A methionine on one helix of the target, a PIG-L family deacetylase from Chloroflexota, lies amid a nonpolar patch bordered by polar side chains and loops. The binder is a nanobody, numbered sequentially along its chain, as is the target. Every structure and binding effect described here is computed rather than measured.

Target sequence: MAESALGKPDWSNVQRALVIMAHPDDPDFTCAGTVIQMARQGIEVTYMILTNGDKGNHNPEITRNQLIAMRKIEQRNAAQLCGVKQVLFMGEEDGFLRPTRSIRKRVTREIRRIRPELIICPHPDRYLVGEGYINHPDHRNAGLVALEAIFPAADNPMFYPDMADEGYLPHKISQLYVVGHEQPNVEIDITDDINQKIQAILCHTSQIANPEEAPQRWRERWGETQPDGSVRYFERFRVMRFDR

Starting nanobody: QVQLVESGGGSVQAGGSLRLSCAASGSTSNIYTMGWFRQAPGKEREGVAALFTFVDLTYYADSVKGRFTVSLDNAKNTVYLQMNSLKPEDTALYYCAASKLVIIDLERPKQFAYWGQGTQVTVSA

A model of the two together, with the target as the first chain:
């Protein structure tokens, strides 16, 4: 019954975008196809990764500091393949991200410095996924950190007034893209970009156990067979627009 | 545009030692993994040892662990393989390899984009 067409993105007034995510590799799994398209149109995309990803390996010969260094390189390699301008690492401990005043101030500073029209972030209010998964607490807390930094913090000069002395003036974004939302309203066809997205994901060699086999499983899981028998790929978002 | 040049191969008797060198030149700034592979006649190429250029972490094949040591002179972009307590089964053509990826194990030679021409190591009984 409900088969309404999802809307298309509108990037006509977007010059800069900021992707805020919890862990290394999160942007590549969730929005790399979209980011590739943004970069191709000349939009300057920045990744902000809130945690170190330091729980992502059980090999006893690899220390946490070594893993952190590896995952930074992996994320930069993946970002370069997607045309991303820069990657910011905020240094929070994997598994323990909380929406504290400290991380909010740091994220607010970067929003004011970068002045993005569009921010992509995780869903701040999703605890259970489908029928079998508990959403990682860092994912929803990354969404909360992003939202609290976007509004009211970045927008209101009374938040962190010392930043004005450093040249970080208030900033309002015009669009918010939420990944992993149950009620998306925008759909982006990434079929022509799926190969590049998969190559970006494969840069995370510390995290991908079966790199020869995993791409086929991802294509099977993500592909959507069309009435004509062709297979297409999509990234979907809940989008908020803030006209003034 | 990375070139790898191995040196230091030769013949020794069992129990002896050799030190291999691999000098990297060209566009080396984004090389994150360097390592050594070997191929005996009639056998598949196998990983021997690898290291990362950005952290102090090394990996070894079980067959050489405790006997071989891989190391890096980052200023010269040169990786070394010190081979001690050599056995006849170590006889092989030894290749230096490099990657712009972080390669965590030795079983993925296809992820290494750059290869040297190889240097022969022969260990007599």

That methionine is the target's Met70. In the starting model, the binder's Phe52 and Phe54 (CDR2) and Val102 (CDR3) rest against it, while Tyr32 (CDR1) meets the target's Ile73. Each mutant is built on and compared with the baseline, the best design so far. Mutations are always in the binder.

## Mutant 1

Binding is evaluated for Leu57 to Pro, which is predicted to hurt it. This CDR2 leucine only grazes the target's Glu61, Ile62, Gln66 and Met70, yet the mutant cannot be placed confidently on the target. Proline may distort the binder's backbone beside Asp56, which hydrogen-bonds to the target's Gln66.

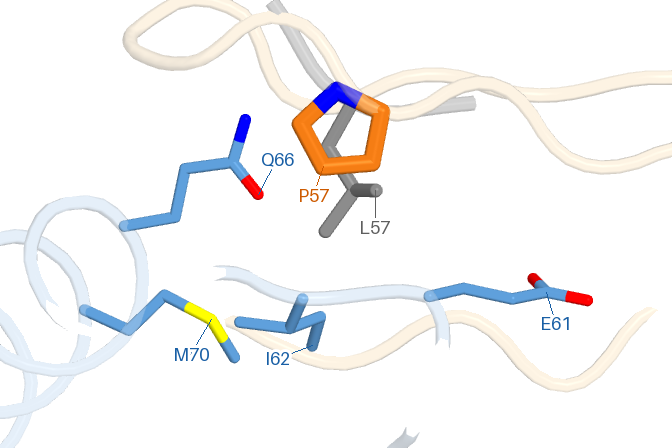
Leu57 to Pro near Glu61, Ile62, Gln66 and Met70, with the old side chain gray, the new one orange and target residues blue. Dashes in these pictures mark polar contacts in a single prediction; the text goes by what most predictions agree on, which may be fewer bonds.

## Mutant 2

Introduced together into CDR3, Ile103 to His and Arg108 to Met produce a predicted loss in binding. Ile103 brushes the target's Thr205, and Arg108 lies against its Pro211. The mutant has no reliable pose, and neither mutation can be singled out.

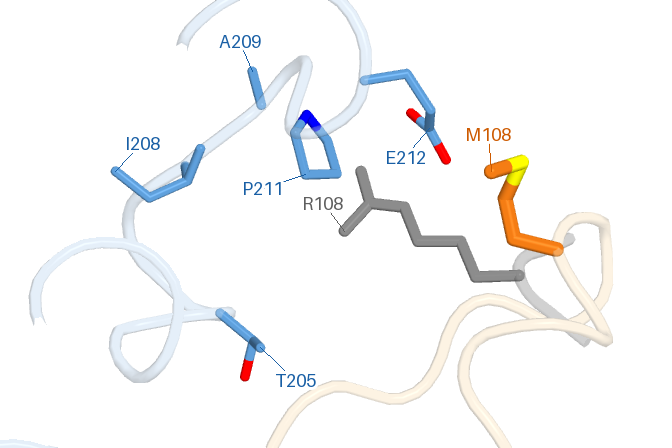
Arg108 to Met, overlaid on the earlier pose, near the target's Ala209, Pro211 and Glu212.

## Mutant 3

Versus the baseline, Leu57 to Phe with Lys100 to Arg is predicted to bind better. The phenyl ring packs against the target's Glu61, Ile62 and Gln66, which leucine hardly reaches. In CDR3, Arg100 keeps the backbone hydrogen bond that lysine makes to the target's Asn77. The added packing is a plausible cause, although the pair does not isolate it. This mutant becomes the baseline.

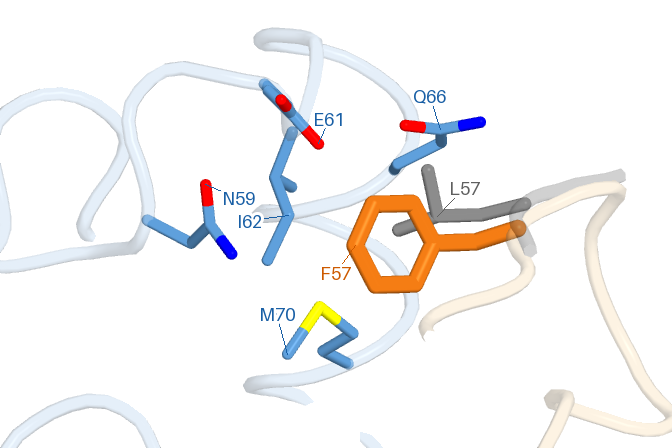
Leu57 to Phe beside the target's Glu61, Ile62 and Gln66.

## Mutant 4

The Val102 to Thr mutant is set against the baseline, and its predicted binding is far inferior. Valine sits against the target's Met70, Ile73 and Glu74, with a backbone hydrogen bond to Thr205. Threonine exchanges a methyl for a hydroxyl, which may be costly to bury in this background, but no dependable pose emerges to confirm that.

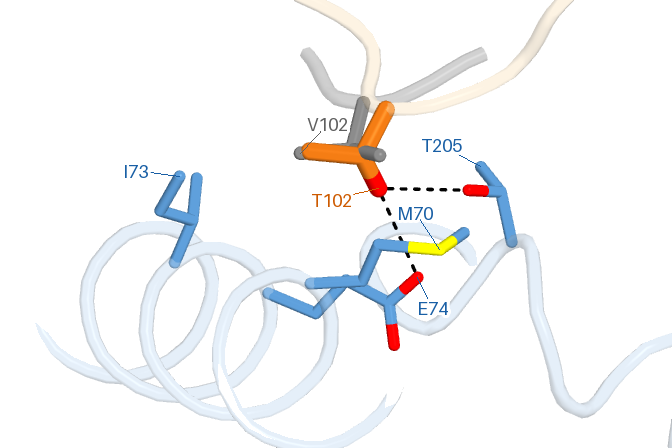
Val102 to Thr among the target's Met70, Ile73, Glu74 and Thr205.

## Mutant 5

Binding is evaluated for the reversion Phe57 to Leu, which hurts it in the prediction. Leucine retains the target's Gln66 but gives up packing on Glu61 and Ile62. Because Arg100 remains, this comparison isolates a benefit of the ring, probably its broader reach.

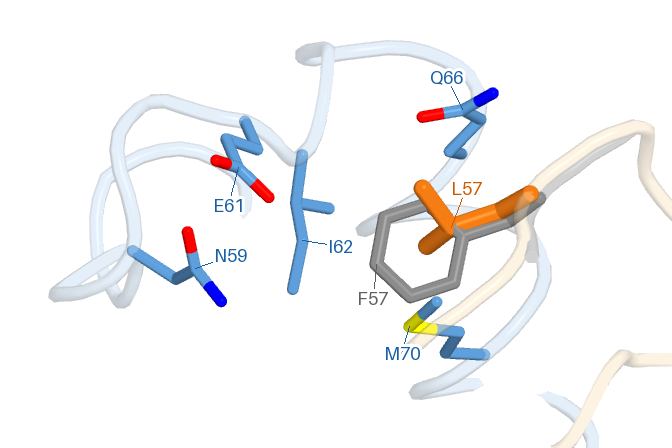
Phe57 to Leu beside the target's Glu61, Ile62 and Gln66.

## Mutant 6

Introduced into the baseline, Phe52 to Tyr, Tyr59 to Lys and Ile104 to Gln produce a computed loss in binding. Tyr52 stays on the target's Met70. Lys59, in CDR2, forms a salt bridge with the target's Glu61, where tyrosine has no lasting contact. Gln104, replacing a loosely engaged CDR3 isoleucine, hydrogen-bonds to the target's Asn59 and packs on Ile62 and Met70. These added contacts leave the loss unexplained.

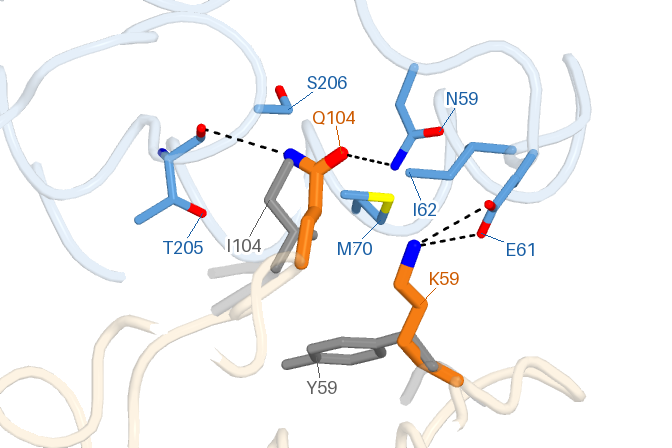
Ile104 to Gln and Tyr59 to Lys near the target's Asn59, Glu61, Ile62 and Met70.

## Mutant 7

Versus the baseline, Phe52 to Tyr alone is expected to bind worse. Both rings lie against the target's Met70, so the contacts offer no explanation. The mutation may account for some of the loss in mutant 6.

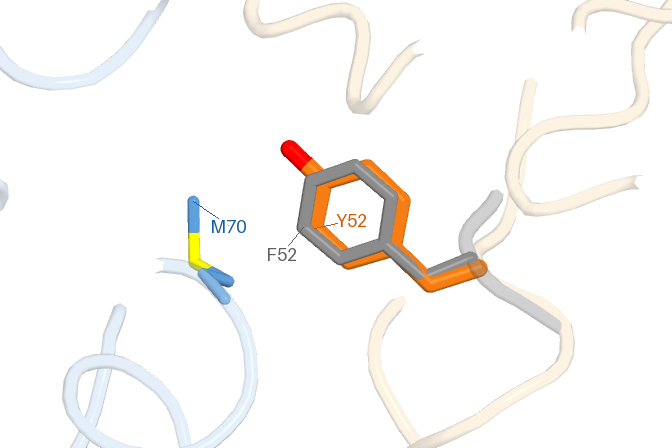
Phe52 to Tyr beside the target's Met70.

## Mutant 8

The Leu101 to Ile mutant is compared with the baseline, and its modelled binding is far inferior. This CDR3 leucine packs against the target's Cys203, whereas the mutant finds no convincing pose. Both residues are hydrophobic, so shape probably matters: isoleucine branches closer to the backbone.

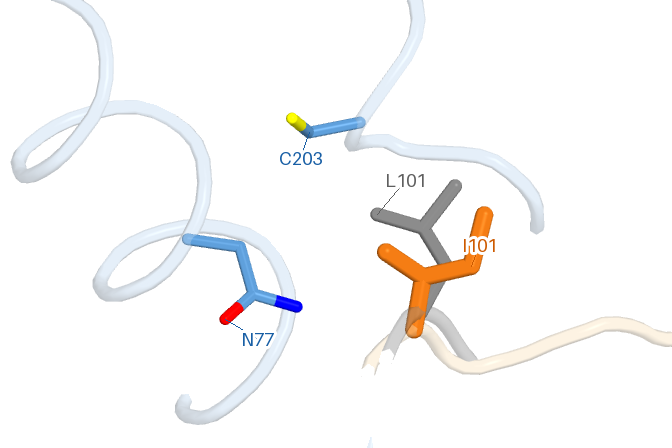
Leu101 to Ile near the target's Asn77 and Cys203.

## Mutant 9

Binding is evaluated for Val102 to Thr, Ile104 to Gln and Asp105 to Asn, which together are predicted to help. Thr102 preserves valine's packing and backbone bond while adding hydrogen bonds to the target's Glu74 and Thr205. Gln104 packs on the target's Met70 and bonds to Asn59 and the Thr205 backbone. Position 105 makes no persistent contact before or after.

Since Thr102 alone fares poorly, its new CDR3 neighbours may help position the hydroxyl for bonding. All three mutations enter the baseline.

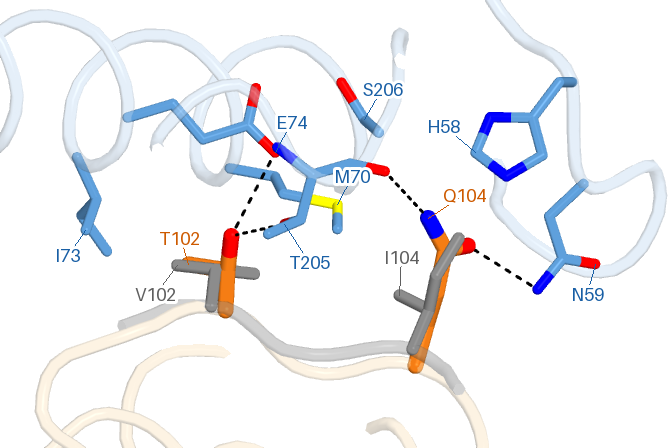
Val102 to Thr and Ile104 to Gln near the target's Asn59, Met70, Glu74 and Thr205.

## Mutant 10

Introduced into this new baseline, Phe52 to Tyr produces a predicted gain in binding. The ring still rests on the target's Met70, but the binder's Gln104 leaves that methionine, packs against Thr205 and Ser206, and gains a hydrogen bond to Thr205. The benefit may therefore be indirect, which would fit the opposite result in mutant 7, where position 104 is isoleucine. Mutant 6 suggests that Tyr52 and Gln104 do not suffice in every background. Tyr52 is carried forward.

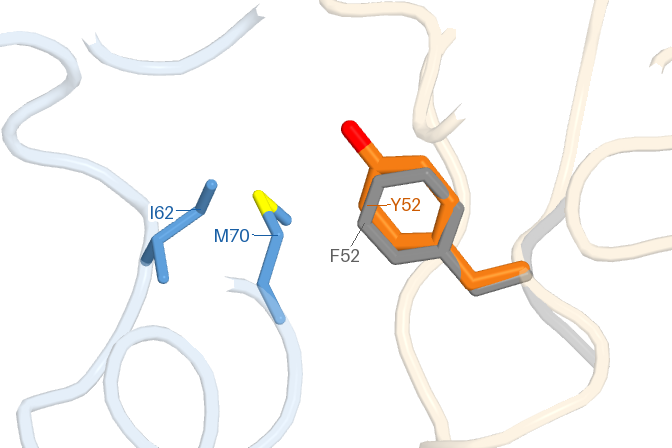
Phe52 to Tyr near the target's Ile62 and Met70.

## Mutant 11

Versus the baseline, Phe54 to Asn with Val55 to Arg is predicted to bind far worse. Phe54 covers the target's Ala69, Met70 and Ile73, and Val55 rests on Gln66. No trustworthy pose remains. Polar replacements probably suit this largely nonpolar helix face poorly, though their effects cannot be separated.

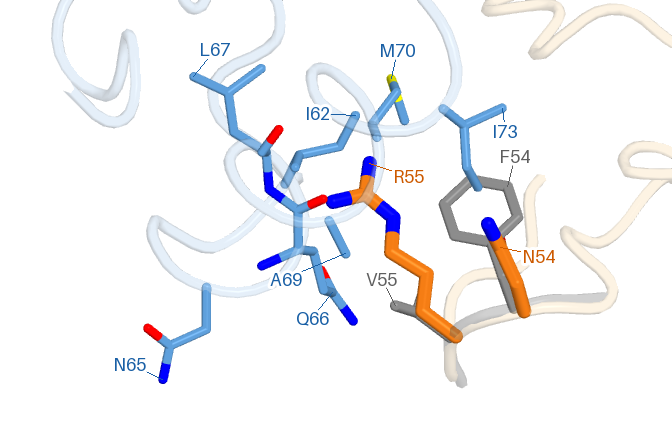
Phe54 to Asn and Val55 to Arg, overlaid on the earlier pose, near the target's Gln66, Ala69, Met70 and Ile73.

## Mutant 12

The double mutant Leu101 to Met and Gln104 to Lys is set against the baseline, and its computed binding is far inferior. Leu101 packs on the target's Thr205 in this baseline, while methionine merely skims the area. Lys104 trades glutamine's contacts with the target's Thr205 and Ser206 for a hydrogen bond to the Ile208 backbone. The binder's Arg108 gains packing on the target's Glu212, which apparently cannot offset the looser hold around Thr205.

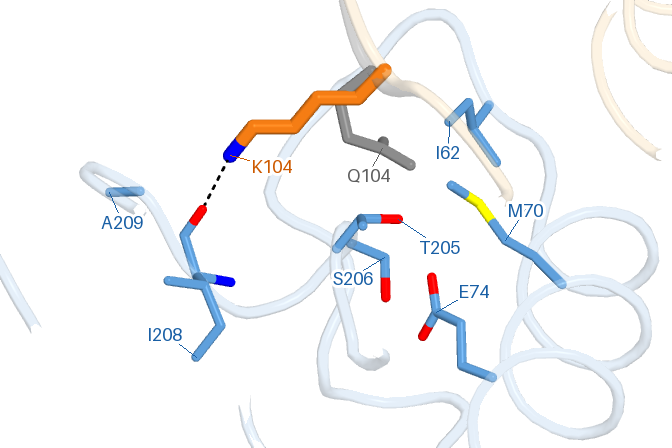
Gln104 to Lys near the target's Thr205, Ser206 and Ile208.

## Mutant 13

Binding is evaluated for Phe54 to Ile, which is predicted to hurt it greatly. The ring spans the target's Ala69, Met70 and Ile73, and without it the pose becomes uncertain. Hydrophobicity alone seems insufficient here, and a broad, flat side chain is probably needed.

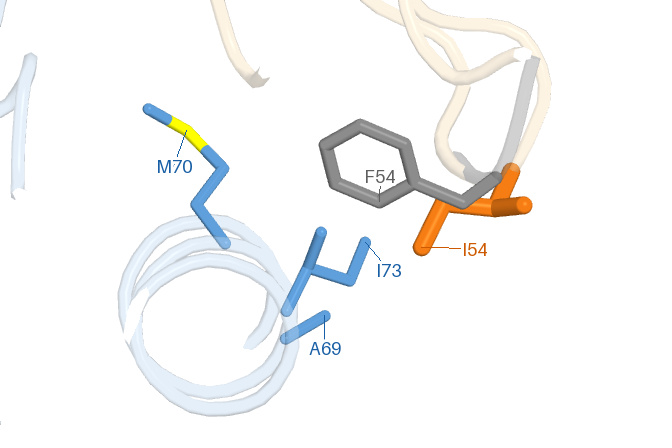
Phe54 to Ile against the target's Ala69, Met70 and Ile73.

## Mutant 14

Introduced into the baseline, Phe57 to Trp produces a large predicted loss in binding. The indole keeps the target's Ile62 and Gln66 but loses Glu61. The binder's Gln104 also shifts toward the target's Asn59 and Met70, giving up a hydrogen bond and packing at Thr205. Tryptophan may be too bulky where leucine is too small.

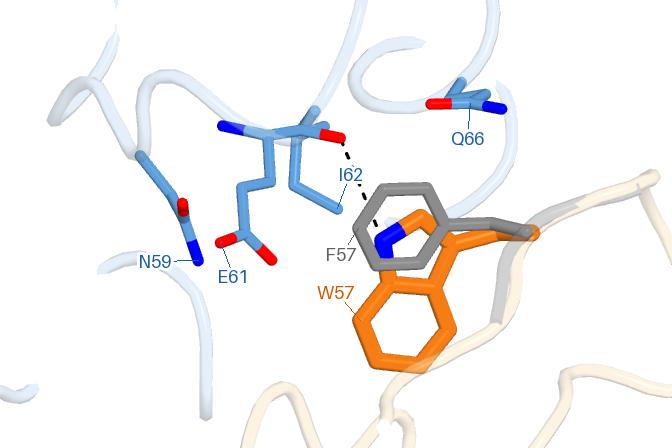
Phe57 to Trp beside the target's Glu61, Ile62 and Gln66.

## Mutant 15

Versus the baseline, Arg108 to Tyr is expected to bind about equally well. Tyrosine keeps the packing on the target's Pro211 and adds Glu212, but lacks arginine's hydrogen bond to the Ala209 backbone. The binder's Leu101 also gains contact with the target's Cys203. These changes seem to balance, and Arg108 is retained.

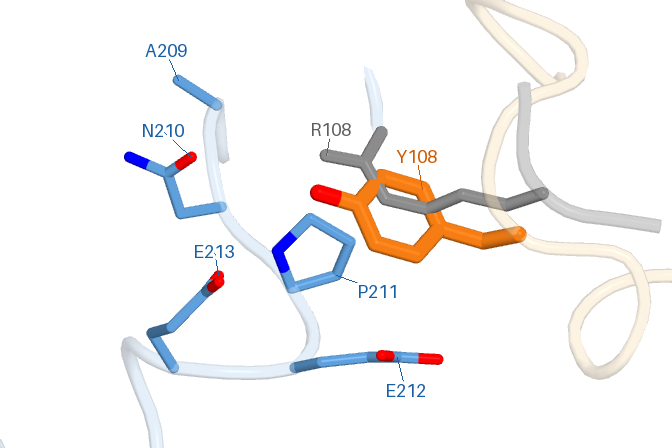
Arg108 to Tyr near the target's Ala209, Pro211 and Glu212.

## Mutant 16

The Gln104 to Ala mutant is set against the baseline, and its predicted binding is far inferior. Glutamine bonds to the target's Thr205 and packs against it and Ser206, while the mutant yields no credible pose. Alanine lacks both the reach and the amide, supporting a role for Gln104 in this background.

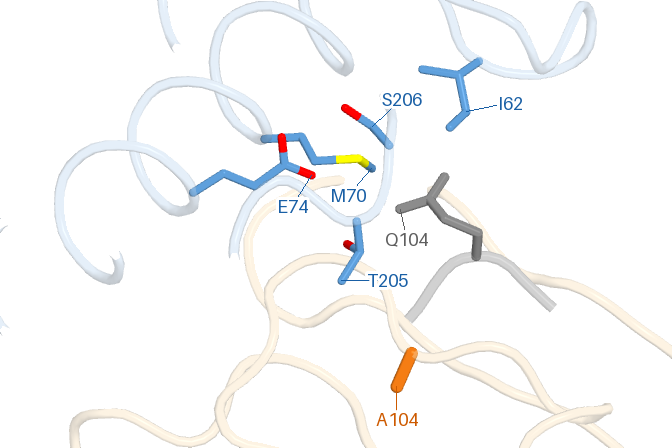
Gln104 to Ala, overlaid on the earlier pose, near the target's Thr205 and Ser206.

## Mutant 17

Binding is evaluated for Val55 to Tyr with Thr102 to Gln, which is predicted to hurt it greatly. Val55 lies on the target's Gln66, and Thr102 fits against Met70 and Ile73 while bonding to Glu74 and Thr205. The mutant cannot be positioned with confidence. Either larger side chain could crowd the interface.

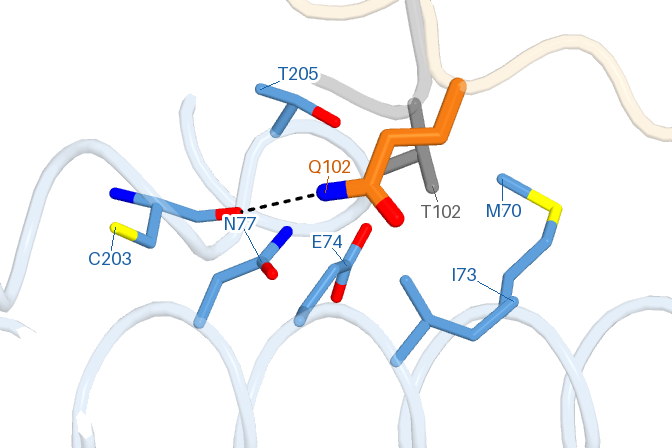
Thr102 to Gln among the target's Met70, Ile73, Glu74 and Thr205.

## What the target favors

The best design is mutant 10, which differs from the start at Tyr52, Phe57, Arg100, Thr102, Gln104 and Asn105. It is predicted to bind far better than the starting nanobody, and its interface is modelled with confidence.

Final sequence: QVQLVESGGGSVQAGGSLRLSCAASGSTSNIYTMGWFRQAPGKEREGVAALYTFVDFTYYADSVKGRFTVSLDNAKNTVYLQMNSLKPEDTALYYCAASRLTIQNLERPKQFAYWGQGTQVTVSA

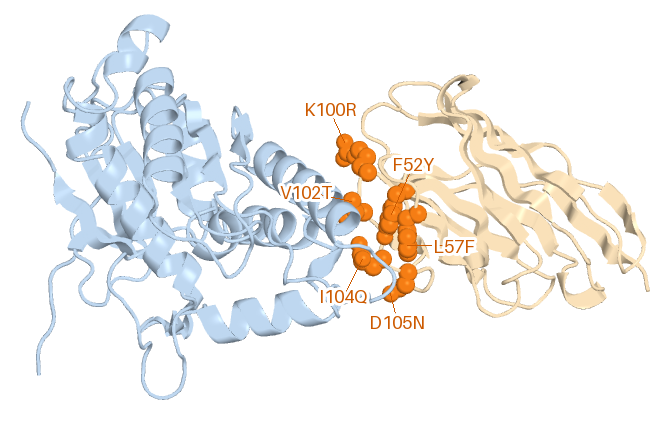
The final complex, with the target pale blue, the binder pale orange and side chains that differ from the start as orange spheres.

The predictions favor aromatic CDR2 side chains of the appropriate size: Phe54 across the target's Ala69, Met70 and Ile73, and Phe57 against its Glu61, Ile62 and Gln66. In CDR3 they favor Leu101, a compact Thr102 bonding to the target's Glu74 and Thr205, and the longer amide of Gln104 reaching Thr205 and Ser206. Thr102 and Tyr52 are favored only in the remodelled CDR3 background. The binder's Asp56 and Arg100 supply backbone hydrogen bonds, while position 108 accepts arginine or tyrosine against the target's Pro211.

The predictions disfavor losing the ring at binder position 54, placing proline, leucine or tryptophan at 57, using isoleucine at 101, and shortening Gln104 to alanine. Larger residues at 55 and 102 also fare poorly, though only tested alongside other mutations. New polar contacts are best judged together with their neighbours, since an added salt bridge or hydrogen bond does not by itself ensure better predicted binding.